# Reading a nanobody's interface with a cupin

The target is a cupin from Actinocatenispora.

Target sequence: MPALSYADAPTVEAHGISARPMAVPSRGSTELAIWYLTVPPHSDPQQHSVDREEVFVVRSGVLSGHIDGAAVAAGPGDALLVPPGVEFAVGNSGDEPAVALVCTSAGVTATVQGAPVTPPWSR

Starting nanobody, numbered sequentially rather than by an antibody scheme: QVQLVESGGGLVQAGGSLRLSCTASGYTGAFDGMAWYRQAPGKERELVAAINFDGITNYADSVKGRFTISRDNTKNTVSLQMDSLKPEDTAVYYCNAIELSGTTSYPHLFWGQGTQVTVSS

Structure prediction before any mutation:
Amino acid sequence: MPALSYADAPTVEAHGISARPMAVPSRGSTELAIWYLTVPPHSDPQQHSVDREEVFVVRSGVLSGHIDGAAVAAGPGDALLVPPGVEFAVGNSGDEPAVALVCTSAGVTATVQGAPVTPPWSR
Amino acid sequence: QVQLVESGGGLVQAGGSLRLSCTASGYTGAFDGMAWYRQAPGKERELVAAINFDGITNYADSVKGRFTISRDNTKNTVSLQMDSLKPEDTAVYYCNAIELSGTTSYPHLFWGQGTQVTVSS
């Protein structure tokens, strides 16, 4: 499987967001999890943390929020870096959709208000 | 529309047991995580127990060894067996469900309305 097609990726849509997995364990990756994230305008996400590094590389629009209590924003071409174990919420306070490529470890676990959760593509 | 409905609360004497149950309706998959939180009068809401899709659990120190969380992924039901209850366990208990929607970047939370647990001495 040398190429993973964008057109064939099984997009998951819920609550106005869209996640399009590109290189995730259910598609054959072993170390990395990479997906496109589309965030609708005026989105205000839930605070949470991840146990592995998570990076948002912005393709279009603007992502904004807080990482470890610090306000952040990133436009096209910029990246947001979330260290393991810090609380963050990255959303879209603007009027246009935002699209980012998101990268983390295939073994990532999220913690939401103390509750551990694993992503469905890891199973 | 997703709804979480708790049951099993009530009045019990110290040393007794209760089993809380929570069932989701209006959701067509299995949640990525489910949990019980509680809030006592004058205190902040706190996590009691959590269980992810794979059955990995997390418990507050104050309930370890006394409470057991379990879930049925096919029915979207989470339960909390509460044994050796103490007056300090008196609180409103809230069911919580977590949906990741294929990403770790955007969790969505659902909450029940809560059920009262009262432990008399």

Every structure and binding outcome here is a computer prediction, not a measurement.

## 1. I98L/L109N

Here's the takeaway for I98L/L109N: predicted binding deteriorates sharply. In the binder's CDR3 loop, Leu98 rests against target Val112 and Val117, as isoleucine does. Binder Leu109 lies against target Gln46 and Val112, whereas asparagine only grazes Gln46. Losing that hydrophobic contact may matter, although the two substitutions cannot be separated. The starting design remains the parent.

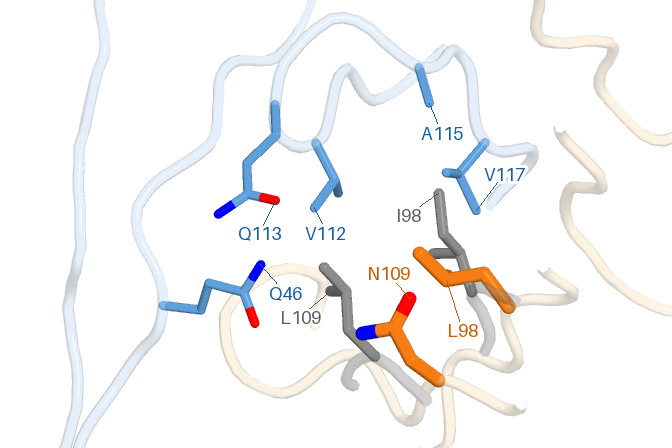
I98L/L109N near target Gln46, Val112 and Val117, with old side chains gray, new ones orange and target residues blue. These views use one predicted model apiece and draw its polar contacts as dashes; the text counts only contacts that most of the models share.

## 2. F53G/S105T

According to the prediction, F53G/S105T makes the binder worse at holding the target. In CDR2, glycine trades the phenyl ring's contact with target Arg123 for a backbone hydrogen bond to Thr118. In CDR3, Thr105 sits against target Pro45 and Gln46 instead of Glu54 and Phe56, while binder Glu99 and Thr104 lose hydrogen bonds. Either the missing ring or the rearranged loop could be responsible.

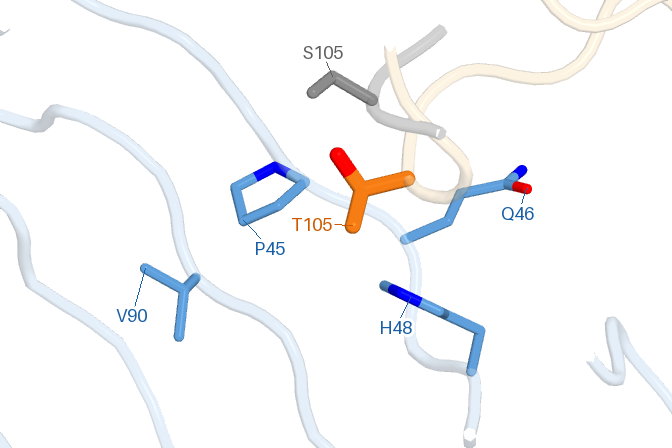
S105T near target Pro45, Gln46 and His48, with the old binder laid onto the new pose.

## 3. P107S

The P107S change is predicted to help binding. Pro107 in CDR3 lies against target Gln46, His48 and Val112. Serine gives up this packing but hydrogen-bonds to Gln46 through both backbone and side chain. Proline has neither an amide hydrogen nor a hydroxyl, so serine plausibly suits this polar partner better. This candidate becomes the parent.

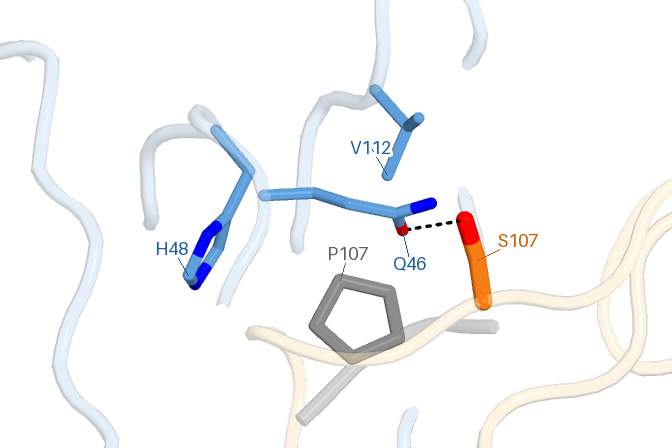
P107S beside target Gln46, His48 and Val112.

## 4. D32R/I98V

For D32R/I98V, the takeaway is a steep fall in predicted binding. Arg32 in CDR1 keeps aspartate's backbone bond to target Thr118 and its contact with Pro120. Binder Val98 still meets target Val117, but binder Leu100 loses target Pro119. A positive charge near target Arg123 may be unfavorable, or the smaller valine may support CDR3 less well.

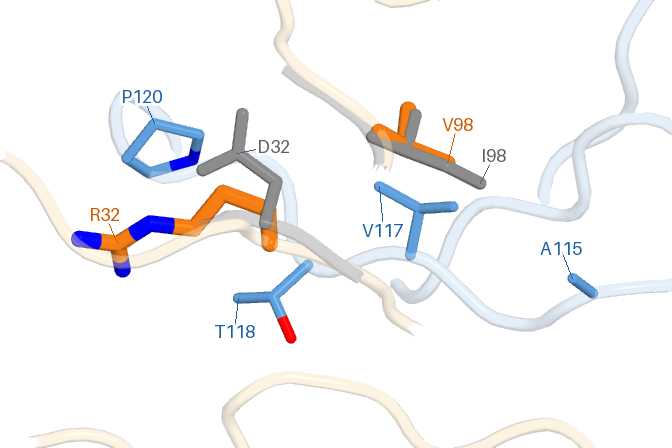
D32R/I98V beside target Val117, Thr118 and Pro120.

## 5. G102M

In the prediction, G102M leaves the binder much worse at holding the target. Gly102 in CDR3 only brushes its surroundings, while methionine presses against target Val12, Ala19, Pro120 and Trp121. Despite this and some gains elsewhere, binder Thr104, Ser105 and Tyr106 all lose contacts. Making room for the side chain appears to disturb the rest of the loop.

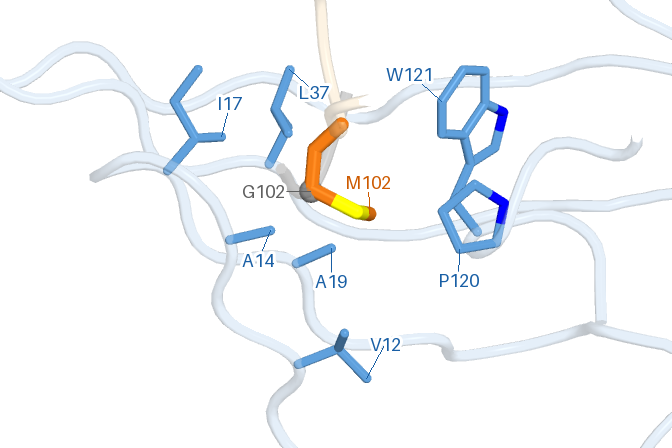
G102M among target Val12, Ala19, Pro120 and Trp121.

## 6. T103F/H108E

The T103F/H108E change is expected to hurt binding badly. In CDR3, Thr103 touches target Ile17 and Leu37, and phenylalanine spreads across Leu37, Val39, Phe56 and Val90. Binder His108 hydrogen-bonds to target His15, but glutamate finds no lasting partner. That loss may outweigh the added packing, though the phenyl ring could carry its own cost.

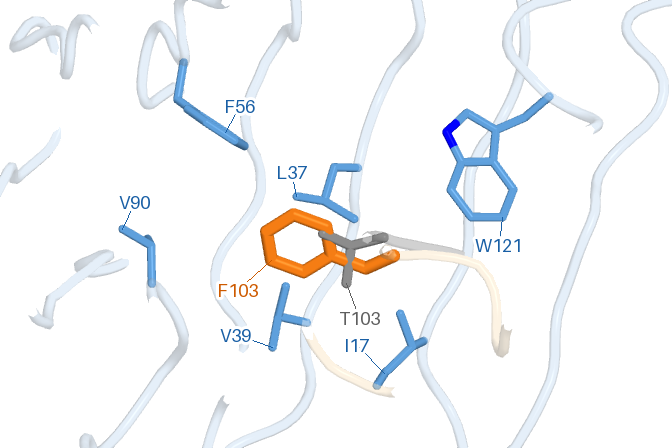
T103F among target Leu37, Val39, Phe56 and Val90.

## 7. L100R/Y106Q

The takeaway for L100R/Y106Q is that computed binding deteriorates greatly. In the parent's CDR3, Leu100 nestles against target Val117, Pro119 and Trp121. Binder Tyr106 covers a patch including target Ile17, Val39 and Pro45, and bonds to the Ser43 backbone. The candidate cannot be placed reliably, so its contacts are unknown, but charged or polar replacements probably suit these largely nonpolar surfaces poorly.

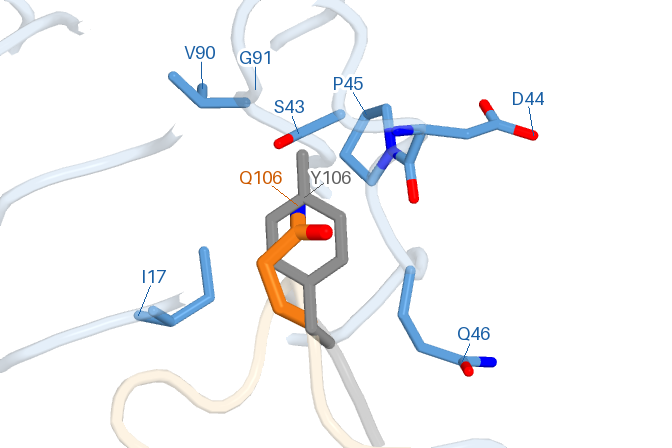
Y106Q with target Ile17, Ser43, Pro45 and Gly91.

## 8. N52S/T103H

According to the prediction, N52S/T103H makes the binder better at holding the target. Ser52 in CDR2 stays against target Pro116 and Val117, though without asparagine's hydrogen bond to Thr118. His103 in CDR3 keeps target Leu37, exchanges Ile17 for Phe56 and hydrogen-bonds to the Val90 backbone. A ring that can both pack and bond seems well suited here, but either substitution could supply the gain. Both pass into the new parent.

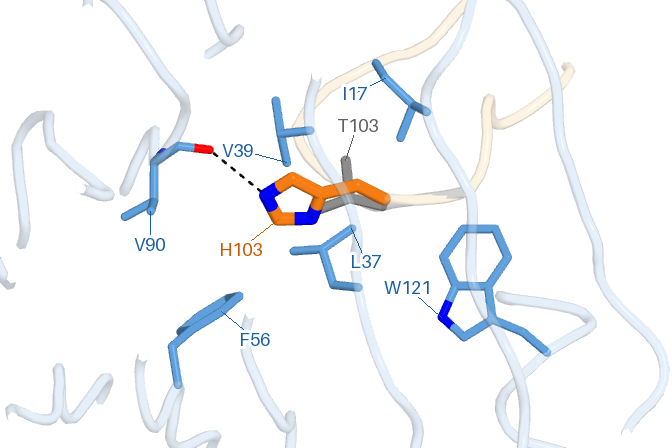
T103H among target Leu37, Phe56 and Val90.

## 9. G33Y/T104Q

The G33Y/T104Q change severely hurts modelled binding. Gly33 in CDR1 skims target Pro116 and Val117. Thr104 in CDR3 hydrogen-bonds to target His48 and fits against Ala110, Pro119 and Trp121. Both replacements are larger and may crowd these sites, but no trustworthy arrangement emerges to confirm that.

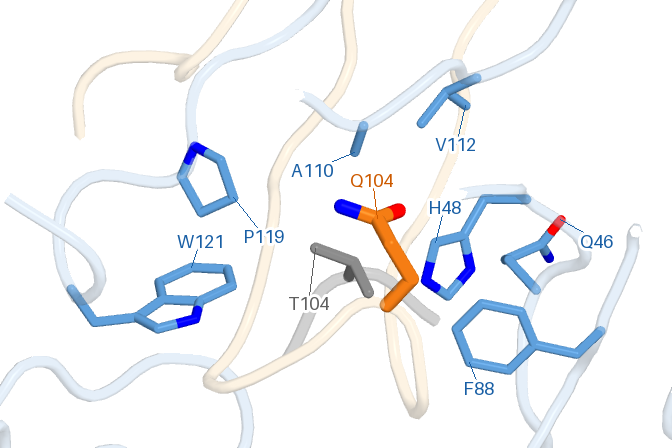
T104Q with target His48, Ala110, Pro119 and Trp121.

## 10. S105W

Here's the takeaway for S105W: predicted binding drops steeply. Ser105 in CDR3 touches target Pro45 and bonds to the Gln46 and Val90 backbones. Tryptophan loses the Gln46 bond and reaches target Ile17, Val39 and Ser43, exactly where binder Tyr106 now loses interactions. The large ring seems to gain its contacts by displacing its neighbor.

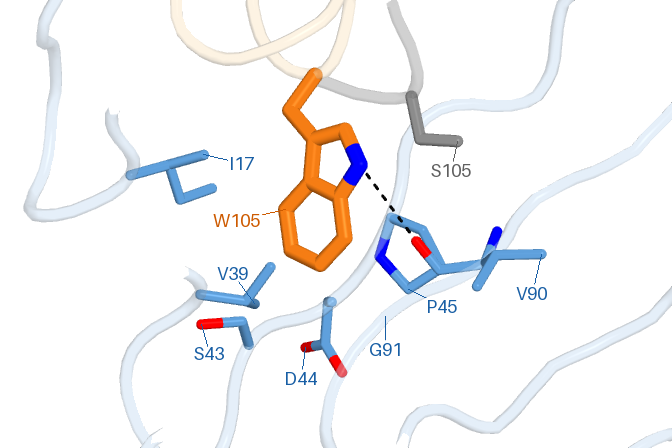
S105W among target Ile17, Val39, Ser43 and Pro45.

## 11. I98L/G102I

With I98L/G102I, the binder is predicted to hold the target far less well. In the parent's CDR3, Ile98 meets target Val117, and Gly102 lies close to target Ile17, Ala19 and Trp121. The candidate's placement is too uncertain to read. Branched isoleucine may fit poorly in place of glycine, echoing G102M, although I98L could contribute.

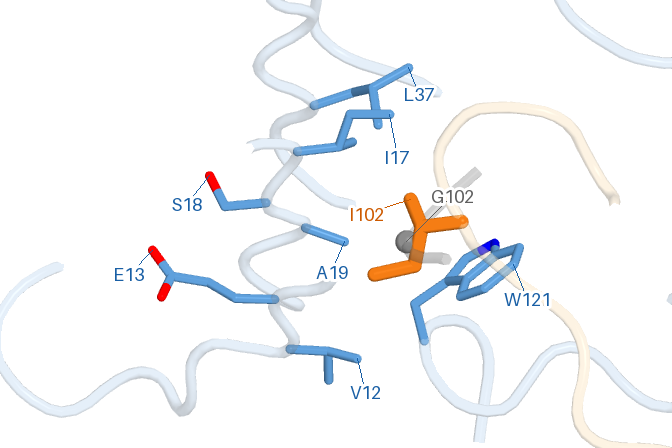
G102I with target Val12, Ile17, Ala19 and Trp121.

## 12. G33S/Y106I

The G33S/Y106I change does large harm to predicted binding. Ser33 in CDR1 adds a hydrogen bond to the target's Pro116 backbone, but binder Asp32 loses its hold on target Thr118 and Pro120. In CDR3, Ile106 retains only target Ile17 and Pro45 from tyrosine's broad footprint, and the Ser43 bond disappears. Hydrophobicity alone may be insufficient there, though the CDR1 disturbance is another possible cause.

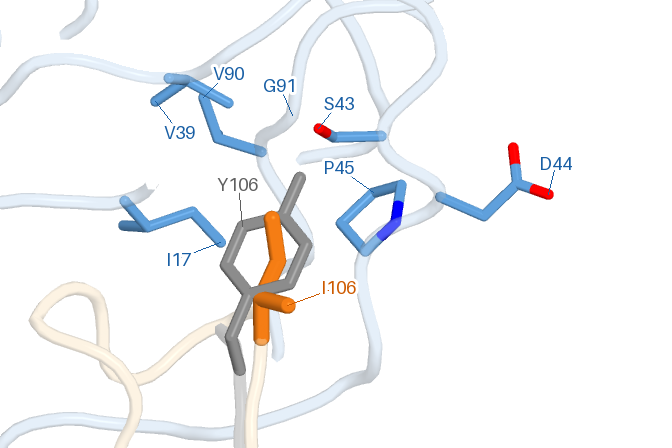
Y106I with target Ile17, Val39, Ser43 and Pro45.

## 13. S52K

For S52K, the takeaway is much weaker predicted binding. Ser52 in CDR2 sits directly against target Pro116 and Val117, and with lysine no dependable complex emerges. A long, charged side chain probably lacks room against this nonpolar stretch.

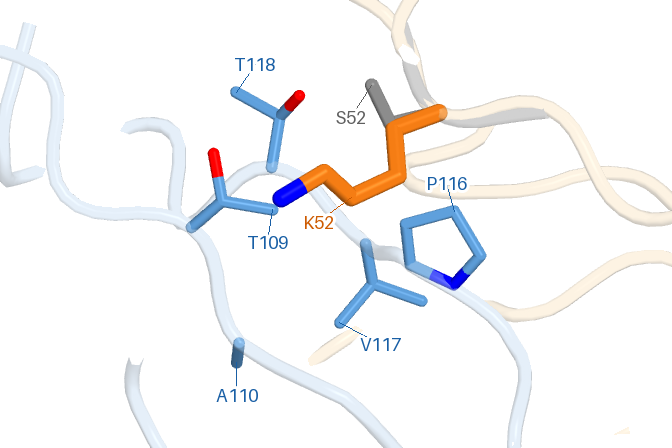
S52K near target Pro116, Val117 and Thr118, with the variant laid onto the parent's pose.

## 14. D54S

According to the prediction, D54S loosens the binder's hold on the target. Asp54 in CDR2 makes a backbone hydrogen bond to target Thr118 and a salt bridge to Arg123. Serine keeps the backbone bond and adds a side-chain bond to Thr118, but loses the salt bridge. The charge pairing appears to be worth more than its neutral replacement.

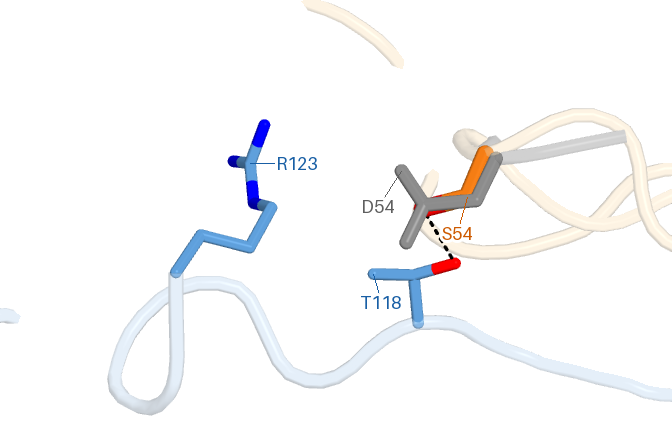
D54S beside target Thr118 and Arg123.

## 15. H103F

The H103F change hurts computed binding. Phenylalanine keeps this CDR3 position against target Leu37 and Phe56 and adds packing with Val39 and Val90, but cannot make histidine's hydrogen bond to the Val90 backbone. As a lone substitution, it suggests that the ring's polar atoms matter even in hydrophobic surroundings.

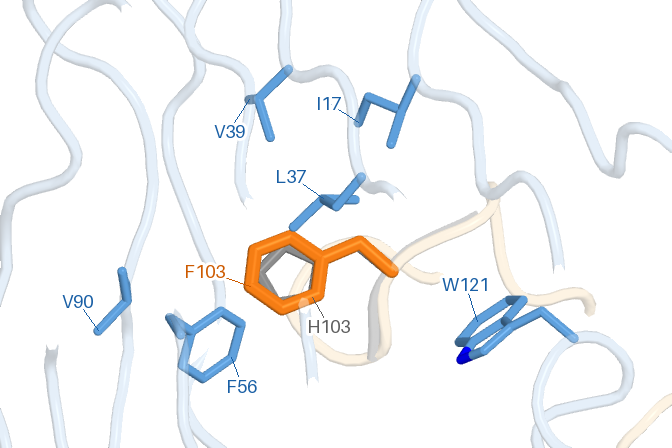
H103F among target Leu37, Val39, Phe56 and Val90.

## 16. T104K

The takeaway for T104K is that modelled binding deteriorates drastically. Thr104 in CDR3 is tucked against target His48, Ala110, Pro119 and Trp121, whereas lysine merely grazes His15 and Gly16. The binder shifts, and its His103 leaves target Leu37 and Phe56. The threonine site apparently cannot accept lysine's length or charge.

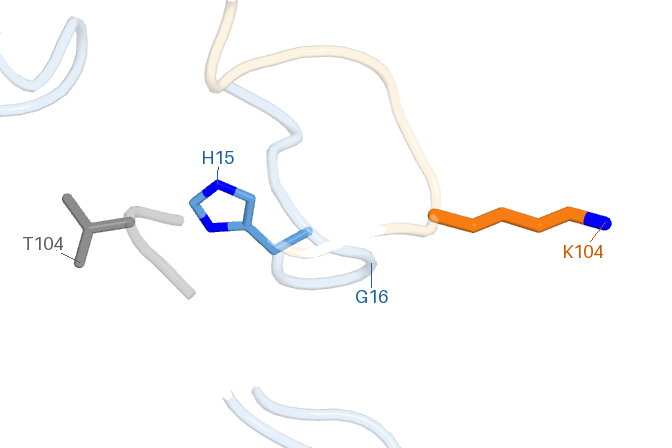
T104K near target His15 and Gly16, with the old binder laid onto the new pose.

## 17. F53Y/S107F

In the prediction, F53Y/S107F gives the binder a better hold on the target. Tyr53 in CDR2 preserves phenylalanine's interactions with target Thr118 and also reaches Arg123. Phe107 in CDR3 gives up serine's side-chain bond to target Gln46, keeps the backbone bond and lies against Gln46 and Val112. Binder Tyr106 also gains a bond to the target's Asn92 backbone. Extra packing with backbone bonds intact may explain the gain, though neither substitution is tested alone. This candidate becomes the parent.

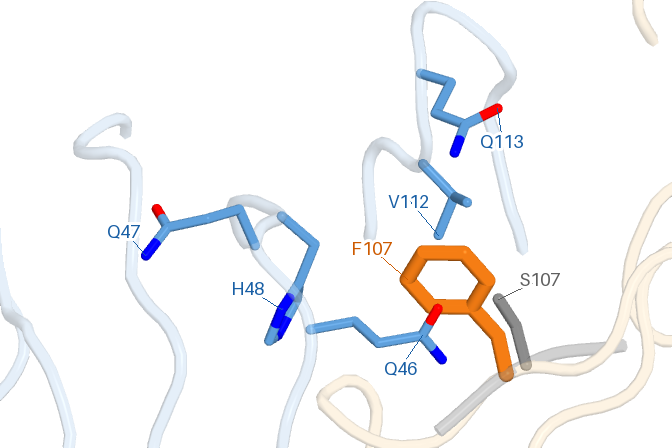
S107F beside target Gln46, His48 and Val112.

## 18. G102L

The G102L change is predicted to hurt binding. In this parent, Gly102 in CDR3 makes a backbone hydrogen bond to target Trp35. Leucine loses it and instead contacts target Val12 through Ala14 and Ile17 through Ala19. Binder Leu100 also loses target Trp121, and binder Tyr106 its bond to target Asn92. As with methionine, new packing seems to come at the loop's expense, and the parent stays.

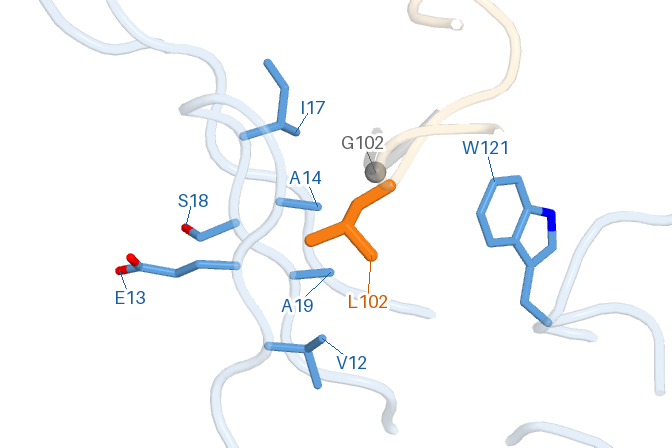
G102L among target Val12, Ala14, Ile17 and Ala19.

## The resulting design

The best design is candidate 17, which carries N52S/F53Y/T103H/P107F relative to the start and is predicted to bind far better, with a confidently modelled interface.

Final sequence: QVQLVESGGGLVQAGGSLRLSCTASGYTGAFDGMAWYRQAPGKERELVAAISYDGITNYADSVKGRFTISRDNTKNTVSLQMDSLKPEDTAVYYCNAIELSGHTSYFHLFWGQGTQVTVSS

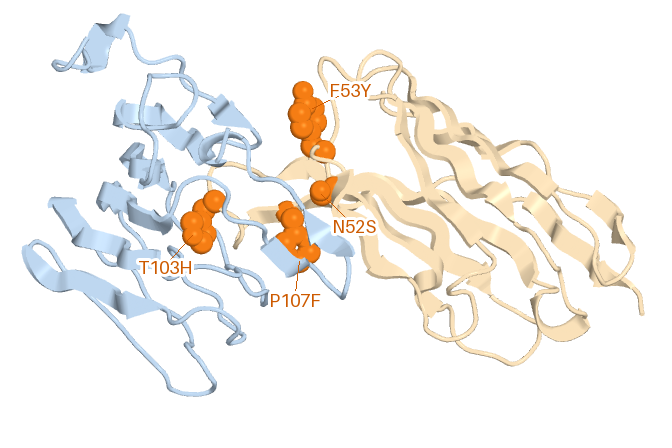
The whole final complex, with the target pale blue, the binder pale orange and side chains that differ from the start as orange spheres.

## What this target wants from a binder

The predictions favor a closely fitted CDR3. Binder Leu100 supplies a hydrophobic side chain for target Val117, Pro119 and Trp121, and binder Tyr106 a broad aromatic one that also bonds to the target backbone, though both are varied only alongside other substitutions. Between them, the binder does best with glycine at 102 and small hydroxyl-bearing residues at 104 and 105. At 103, histidine is preferred to phenylalanine; in the final model it lies against target Leu37, Phe56 and Phe88, with Glu54 now its hydrogen-bond partner. Binder position 107 appears to benefit from a backbone able to bond to target Gln46, which serine and phenylalanine both provide.

CDR1 and CDR2 hold the target stretch from Gly114 to Arg123. Here the favored binder has a small residue at 52, an aromatic ring at 53 and aspartates at 32 and 54 near target Arg123, with the most direct evidence at 52 and 54.

The predictions argue against lysine at binder positions 52 and 104, bulk at 102 and 105, and removing the charge at 54. They favor added packing where it leaves the neighboring contacts and backbone hydrogen bonds in place.